# Nanobody variants against a Bacteroidota methyltransferase-family protein

The target was a Bacteroidota protein annotated as containing a methylated-DNA-[protein]-cysteine S-methyltransferase DNA binding domain. Its site combined hydrophobic helix and strand surfaces with several lysines and an arginine.

Target sequence, possibly a single domain: MSKKKTWREKLNEFKEKTHVITPEWEEKLGKGKILIPKALDIERLINNTEKGELLTNDIIREILAKEKKVKVTAAIPTGIYLKIIALAAEEERPIQKDNITPYWRVLKPDGSINIKYPGGAEIQMALLESEGHSIEHGQGKRPPKIISFENKLKTNF

Starting nanobody: EVKLVESGGGLVQPGGSLRLSCAASGFTFSLHFMAWYRQTPGKQRDLVADILDPDIIYYGDSVKGRFTISRDNTKNTVYLQMNSLKPEDTAVYYCTAVSIYSTSDDPEPASWGQGTQVTVSS

Predicted complex (target, then binder):
Amino acid sequence: MSKKKTWREKLNEFKEKTHVITPEWEEKLGKGKILIPKALDIERLINNTEKGELLTNDIIREILAKEKKVKVTAAIPTGIYLKIIALAAEEERPIQKDNITPYWRVLKPDGSINIKYPGGAEIQMALLESEGHSIEHGQGKRPPKIISFENKLKTNF
Amino acid sequence: EVKLVESGGGLVQPGGSLRLSCAASGFTFSLHFMAWYRQTPGKQRDLVADILDPDIIYYGDSVKGRFTISRDNTKNTVYLQMNSLKPEDTAVYYCTAVSIYSTSDDPEPASWGQGTQVTVSS
């Protein structure tokens, strides 16, 4: 049997791609290109945060669009790569301890935590609380949200 | 008009294999994520796999290593090869498409096919 690739190995395989925005989408998005980002560029942005700082999917997409001089960064690949980054970081925690990619700092655009990360909401909440964030717990199936998360967003890179 | 037509379902014994196909029309196929979802009665549809191209594929944990998603952009068709089938894989399988221009990282798909039944029983 061949050896399964680690999540770290998988992350290194994702390549950047761009497409010219088609005429039918120019009216909504404008003229230019759409970026399918390199997963390691997303991880780089996360690694440039400090304790107490937060990001969202939207901020990551915005920063990468500016860096690559494109109109927009694709949302779906960004979400997929964030999950894989979290999986790779947790795979590496036994060896790297506290020196893993701080993926828990990336929230949904509305400030809610991403319950699909490894370990689910409880692990992400604990990591965020250890960094000084306060959490508003949702009722039912609503995910928890970081109180006043907007004040903690890192927008300059 | 967007059309998605699933086929290839059926009855199979545990350990068996099936290959699902989904023929698509009415949109620029190469600029859409194609995905398979499955649904058992009384439950929400669960993501099985999605694909944009060979370098961008995601699998649900319960099917990783057993199922393979692929696509043929010349035939506007997405496939799901299902190996080592288990009774818990019994479901209606749906094909869907979401534009790469979506503004959400987890969008609700706008279009669904009619589904194809997969039944795994001894």

All structures and outcomes here were predicted computationally, and none was tested by experiment. Numbering runs sequentially along each chain, without an antibody scheme. Each variant was made from the template, meaning the best design up to that point. Target residues are labelled as such, and all others belong to the nanobody.

## The CDR loops and the surfaces around target W25, I76 and K17

The first variant combined F33V and Y101V. In CDR1, F33 had rested on target I76 and P77. In CDR3, Y101 had sat among target I21, W25, L29 and I34, hydrogen bonding to the backbone of target T22. Predicted affinity fell sharply. The nanobody could not be placed reliably, perhaps because valine was too short to replace one or both rings.

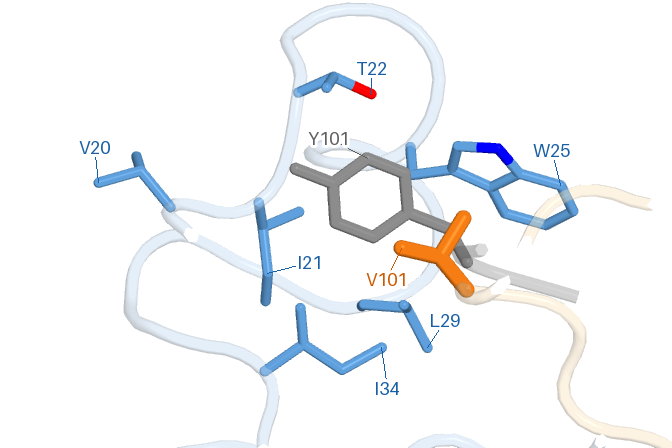
Y101V with target V20, I21, T22, W25, L29 and I34, showing the old side chain in gray, the new in orange and target residues in blue. The close-ups each come from a single predicted structure, whose polar contacts are dashed; the discussion ignores those that don't recur across predictions.

Next came D53A and I100W. D53 in CDR2 had formed a salt bridge with target K17, while I100 in CDR3 had only grazed target H19, I34 and A74. Computed binding was about the same, and the template was kept. A53 lay against target K17, and W100 covered target H19, I34 and I36. The added packing may have offset the lost charge pair.

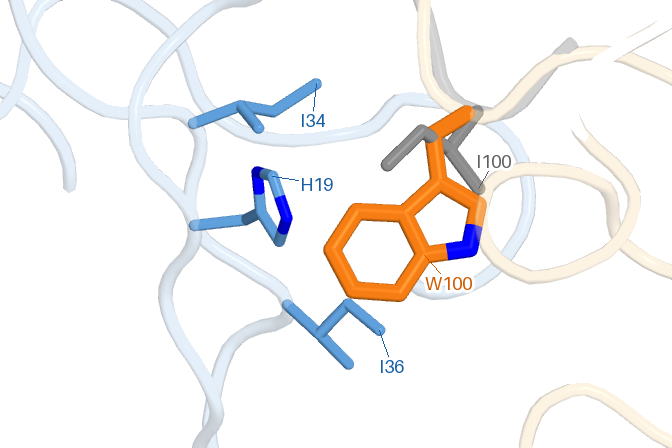
I100W beside target H19, I34 and I36.

D55H changed the other salt-bridge partner of target K17, and the accompanying T103W changed a residue whose backbone hydrogen bonded to target R61. This variant was predicted to bind more weakly. H55 met target K15 and W103 met target W25, apparently a poor exchange for the two polar interactions.

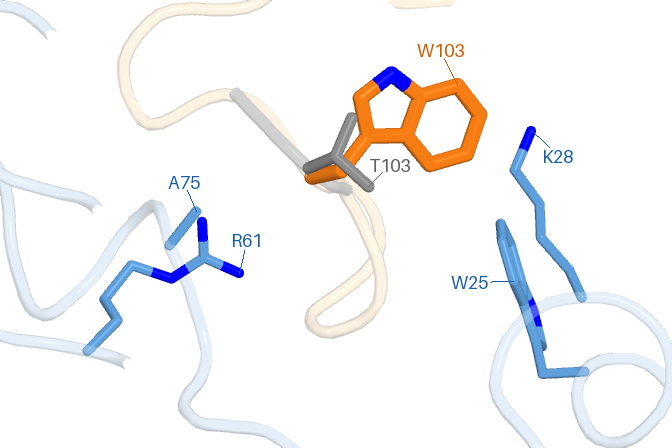
T103W with target W25, K28, R61 and A75.

D53W was then paired with Y101V, replacing an aspartate bridged to target K17 and the tyrosine in the hydrophobic pocket around target W25. Computed binding went down steeply, and no dependable arrangement of the complex emerged. Sharing Y101V with the first variant cast suspicion on that mutation, although neither isolated it.

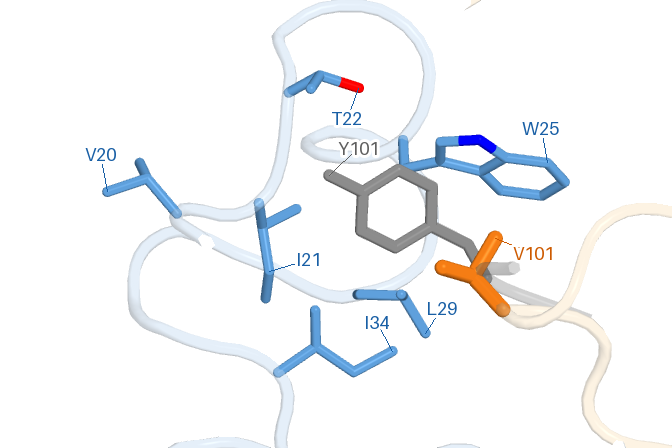
Y101V facing target I21, W25, L29 and I34.

I100V and S104M altered two peripheral CDR3 residues: I100 had brushed target H19, I34 and A74, and S104 had brushed target A75 and I76. Predicted affinity fell. V100 no longer reached target H19, and M104 kept the same faint contacts, changes too small to explain the result.

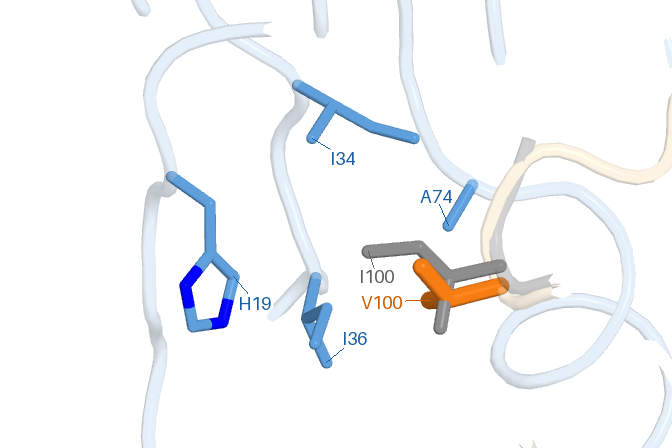
I100V near target H19, I34, I36 and A74.

F33Y added a hydroxyl to the ring on target I76 and P77, while S99P replaced a CDR3 serine lightly touching target W25 and I76. The pair was predicted to bind more weakly. Y33 kept only target P77, although P99 leaned on target W25 and T28 gained a hydrogen bond to target E24. Lost packing or proline's restriction of the loop could have been responsible.

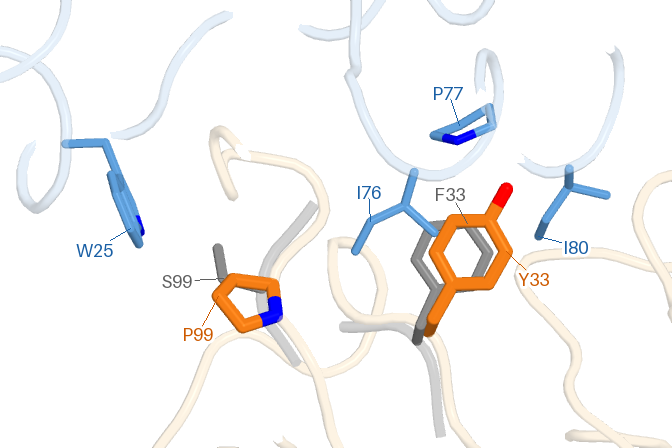
F33Y and S99P with target W25, I76, P77 and I80.

Y58T and D106Q changed the partners of two lysines. Y58 in CDR2 had lain against target K83, and D106 in CDR3 had formed a salt bridge with target K116. Predicted affinity held roughly steady, and neither mutation was kept. Both new residues made only glancing contacts, while L31 settled against target H19 and I100 against target I34. The original interactions seemed dispensable or readily compensated.

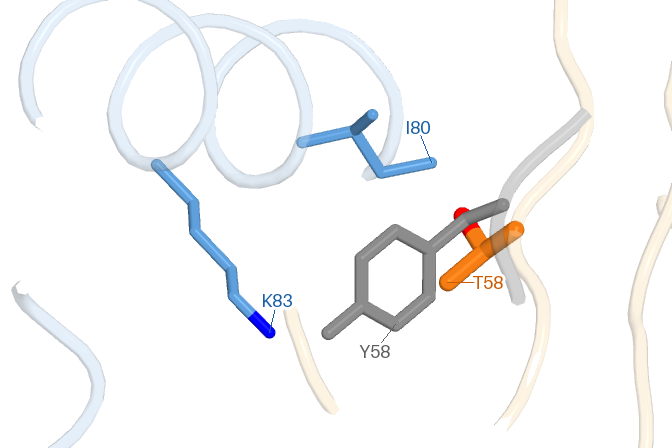
Y58T next to target I80 and K83.

S99F alone enlarged the serine that skimmed target W25 and I76. Computed binding went far down. No trustworthy pose remained, suggesting that the ring either lacked room or disturbed the shape of CDR3.

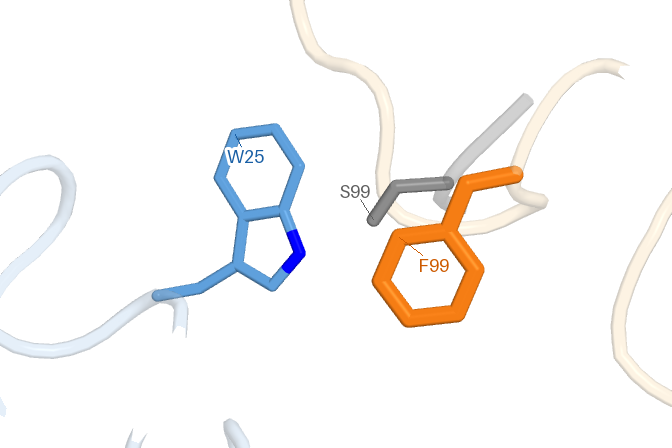
S99F alongside target W25.

## Positions 58 and 101

Y58F and Y101F removed the hydroxyls from the tyrosine on target K83 and the one hydrogen bonded to target T22. The variant was predicted to bind more tightly and became the template. F58 reached target I84 as well as K83. F101 lost the hydrogen bond but contacted target I21, T22, W25, L29 and I34, and new packing appeared at L31, S99 and T103. Plain rings may have suited these largely nonpolar surroundings, though their contributions could not be separated.

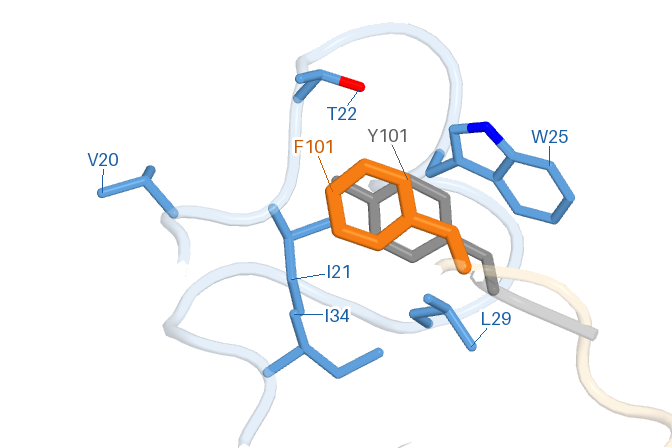
Y101F among target V20, I21, T22, W25, L29 and I34.

On this template, D53Y replaced the aspartate paired with target K17, and F101V shortened the ring in the target W25 pocket. A large fall in predicted affinity followed. Y53 touched target K17 and I36 and hydrogen bonded to target H19. V101 retained target W25, L29 and I34 but lost target I21 and T22, consistent with a partly filled pocket.

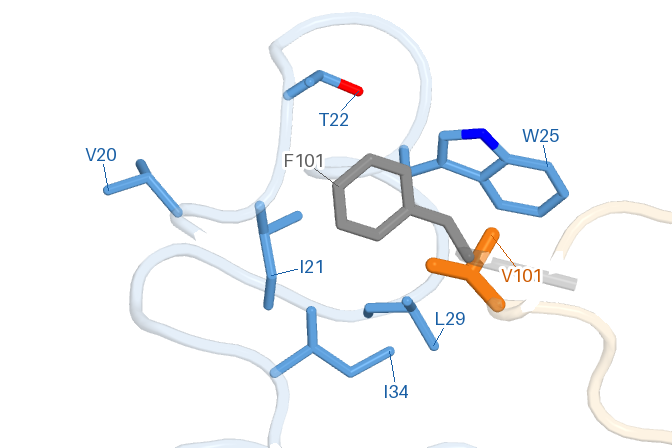
F101V with target I21, T22, W25, L29 and I34.

The single mutation F58D put a carboxylate where the ring had covered target K83 and I84. Computed binding went up, and D58 was carried forward. It formed a salt bridge with target K83 and lay against target I80, while D55 gained contact with target F14. Pairing with the lysine's charge was probably worth more than covering it with a ring.

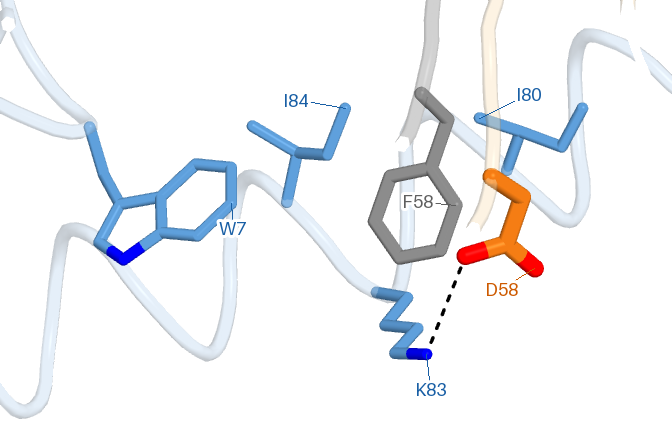
F58D with target W7, I80, K83 and I84.

## CDR1, CDR2 and the helix around target I80

F33D and I56V were made together. In this template, F33 had contacted target I76, P77 and I80, and I56 in CDR2 had contacted target Y81. There was little change in predicted affinity, so the template stood. D33 kept only target I76, and D106 lost its salt bridge, but V56 touched target F14, I80 and Y81 and L52 reached target P77. CDR2 may have made up for the missing ring.

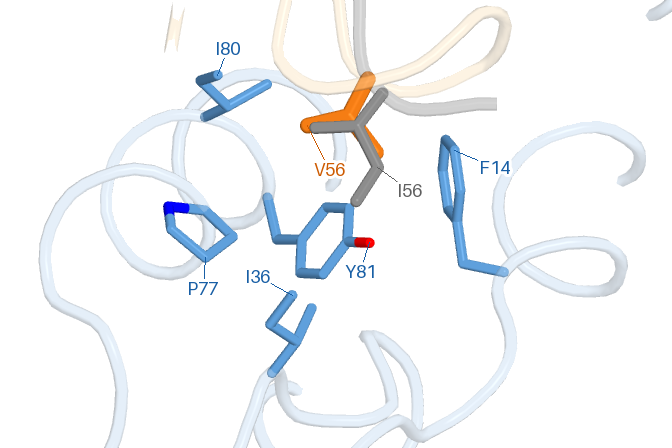
I56V near target F14, I36, P77, I80 and Y81.

I56Y enlarged the residue on target Y81, and D58M replaced the aspartate that touched target I80 and paired with target K83. Computed binding stayed level, and the mutations were not retained. Y56 spread over target F14, P77 and Y81, and M58 over target F14 and I84. Broader hydrophobic contact plausibly balanced the lost salt bridge.

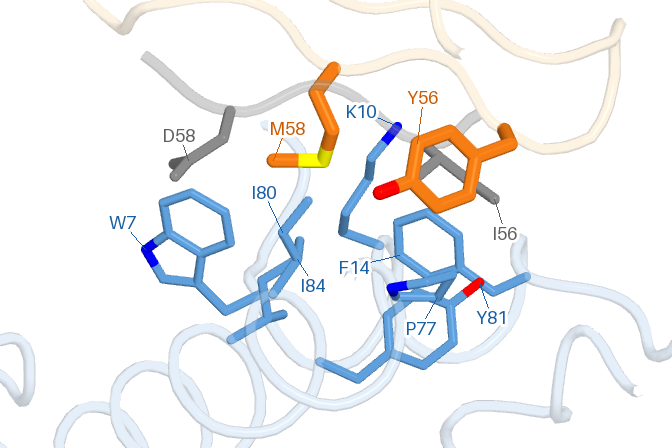
I56Y and D58M with target F14, P77, I80, Y81 and I84.

## CDR3 and the surface between target W25 and R61

F33D returned, this time with T103L. F33 had lain across target I76, P77 and I80, and T103 against target K28. Predicted affinity rose, and both mutations entered the template. D33 again touched only target I76, while L103 nestled against target L29 and V72, its backbone hydrogen bonded to target R61. Y59 gained a backbone hydrogen bond to target K83, and D105 lost its salt bridge to target K108. Since the earlier F33D pair had been neutral, leucine's hydrophobic fit was the likelier cause, but it was never tested alone.

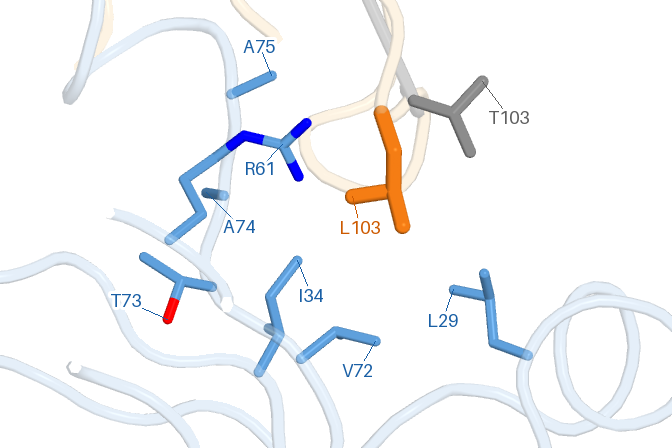
T103L with target L29, I34, R61 and V72 through A75.

D55L was combined with F101V, changing the residue on target F14 and the ring in the target W25 pocket. This variant was predicted to bind far more weakly. Its pose was too uncertain to read contacts from, but the result matched every other variant with valine at 101.

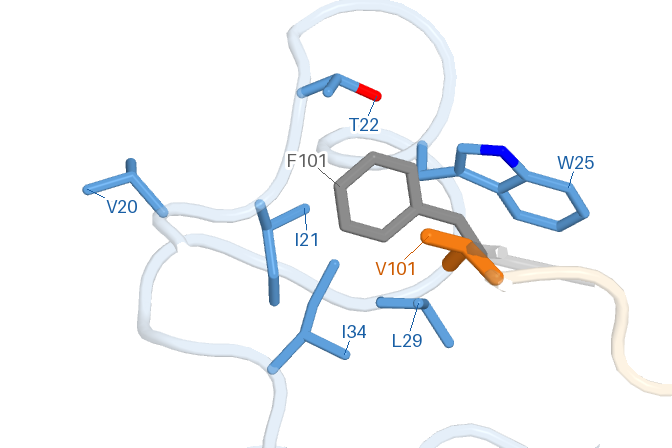
F101V beside target V20, I21, T22, W25, L29 and I34.

S99W and I100N replaced neighbours that now rested on target W25 and H19, respectively. Computed binding went down heavily, leaving no reliable model of the interface. The S99F result suggested that bulk at 99 was to blame, though a polar residue at 100 may have added to the loss.

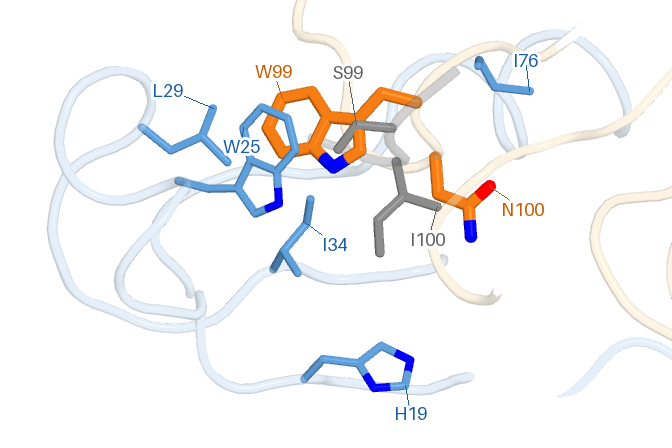
S99W and I100N with target H19, W25, L29, I34 and I76.

V98P and S102R changed a valine lying on target I76 and a serine in slight contact with target W25 and A75. Predicted affinity fell a long way. P98 still met target I76, and R102 only grazed target W25, R61 and A75. Further along, L103 lost target V72, and D105 lost both its hydrogen bond to target N57 and its contact with target P109. Proline may have distorted the loop, or target R61 may have repelled the arginine.

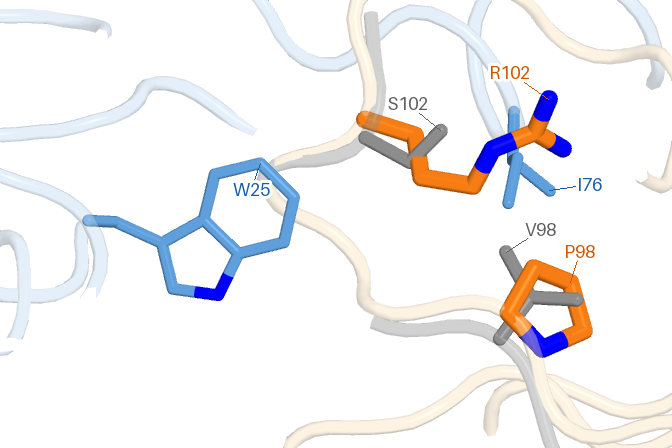
V98P and S102R near target W25 and I76.

S102D and S104E acidified two serines that had brushed target A75, with S102 also near target W25. Computed binding was essentially unchanged, and the template remained. Both new side chains stayed marginal, which probably explained their tolerance, while F101 reached target V20 and D105 regained its salt bridge to target K108.

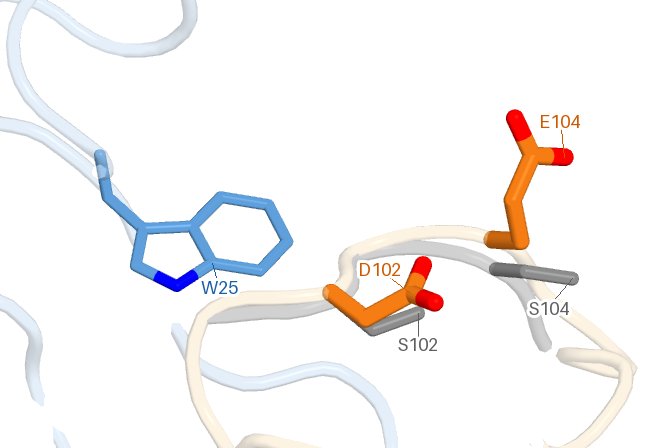
S102D and S104E with target W25.

## The whole interface

The best design carried F33D, Y58D, Y101F and T103L relative to the starting nanobody, and was predicted to bind far more tightly than it.

Final sequence: EVKLVESGGGLVQPGGSLRLSCAASGFTFSLHDMAWYRQTPGKQRDLVADILDPDIIDYGDSVKGRFTISRDNTKNTVYLQMNSLKPEDTAVYYCTAVSIFSLSDDPEPASWGQGTQVTVSS

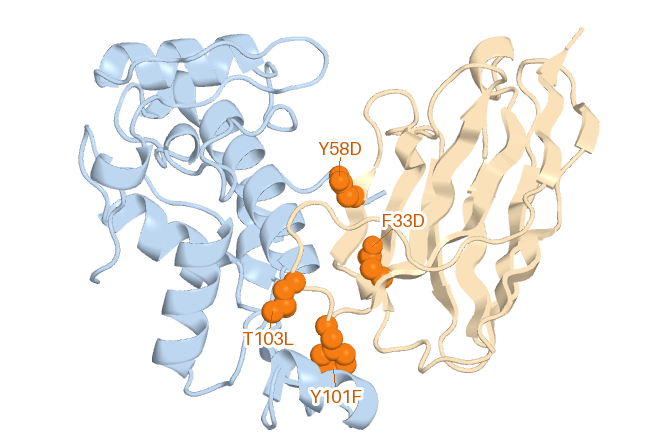
The final complex, with the target pale blue, the nanobody pale orange and side chains differing from the start as orange spheres.

The predictions favored an aromatic ring at nanobody position 101, filling the pocket of target I21, W25, L29 and I34, with no apparent need for a hydroxyl. At 58 they preferred aspartate, paired with target K83, over phenylalanine, although methionine together with Y56 did about as well. The best design also placed leucine at 103 against target L29 and V72, and needed no ring at 33.

Around these positions, V98 and P107 covered target I76, and I56 met target F14, I80 and Y81. D53 and D105 paired with target K17 and R61, respectively. Acidic residues appeared to suit this basic site and were tolerated at 102 and 104, though the salt bridges from 53 and 106 could be given up in combination with other changes.

The predictions argued most strongly against valine at 101 and a bulky aromatic at 99. Proline at 98 or 99, arginine at 102 and tryptophan at 103 also warranted caution, but each appeared only alongside another mutation, so its own effect remained uncertain.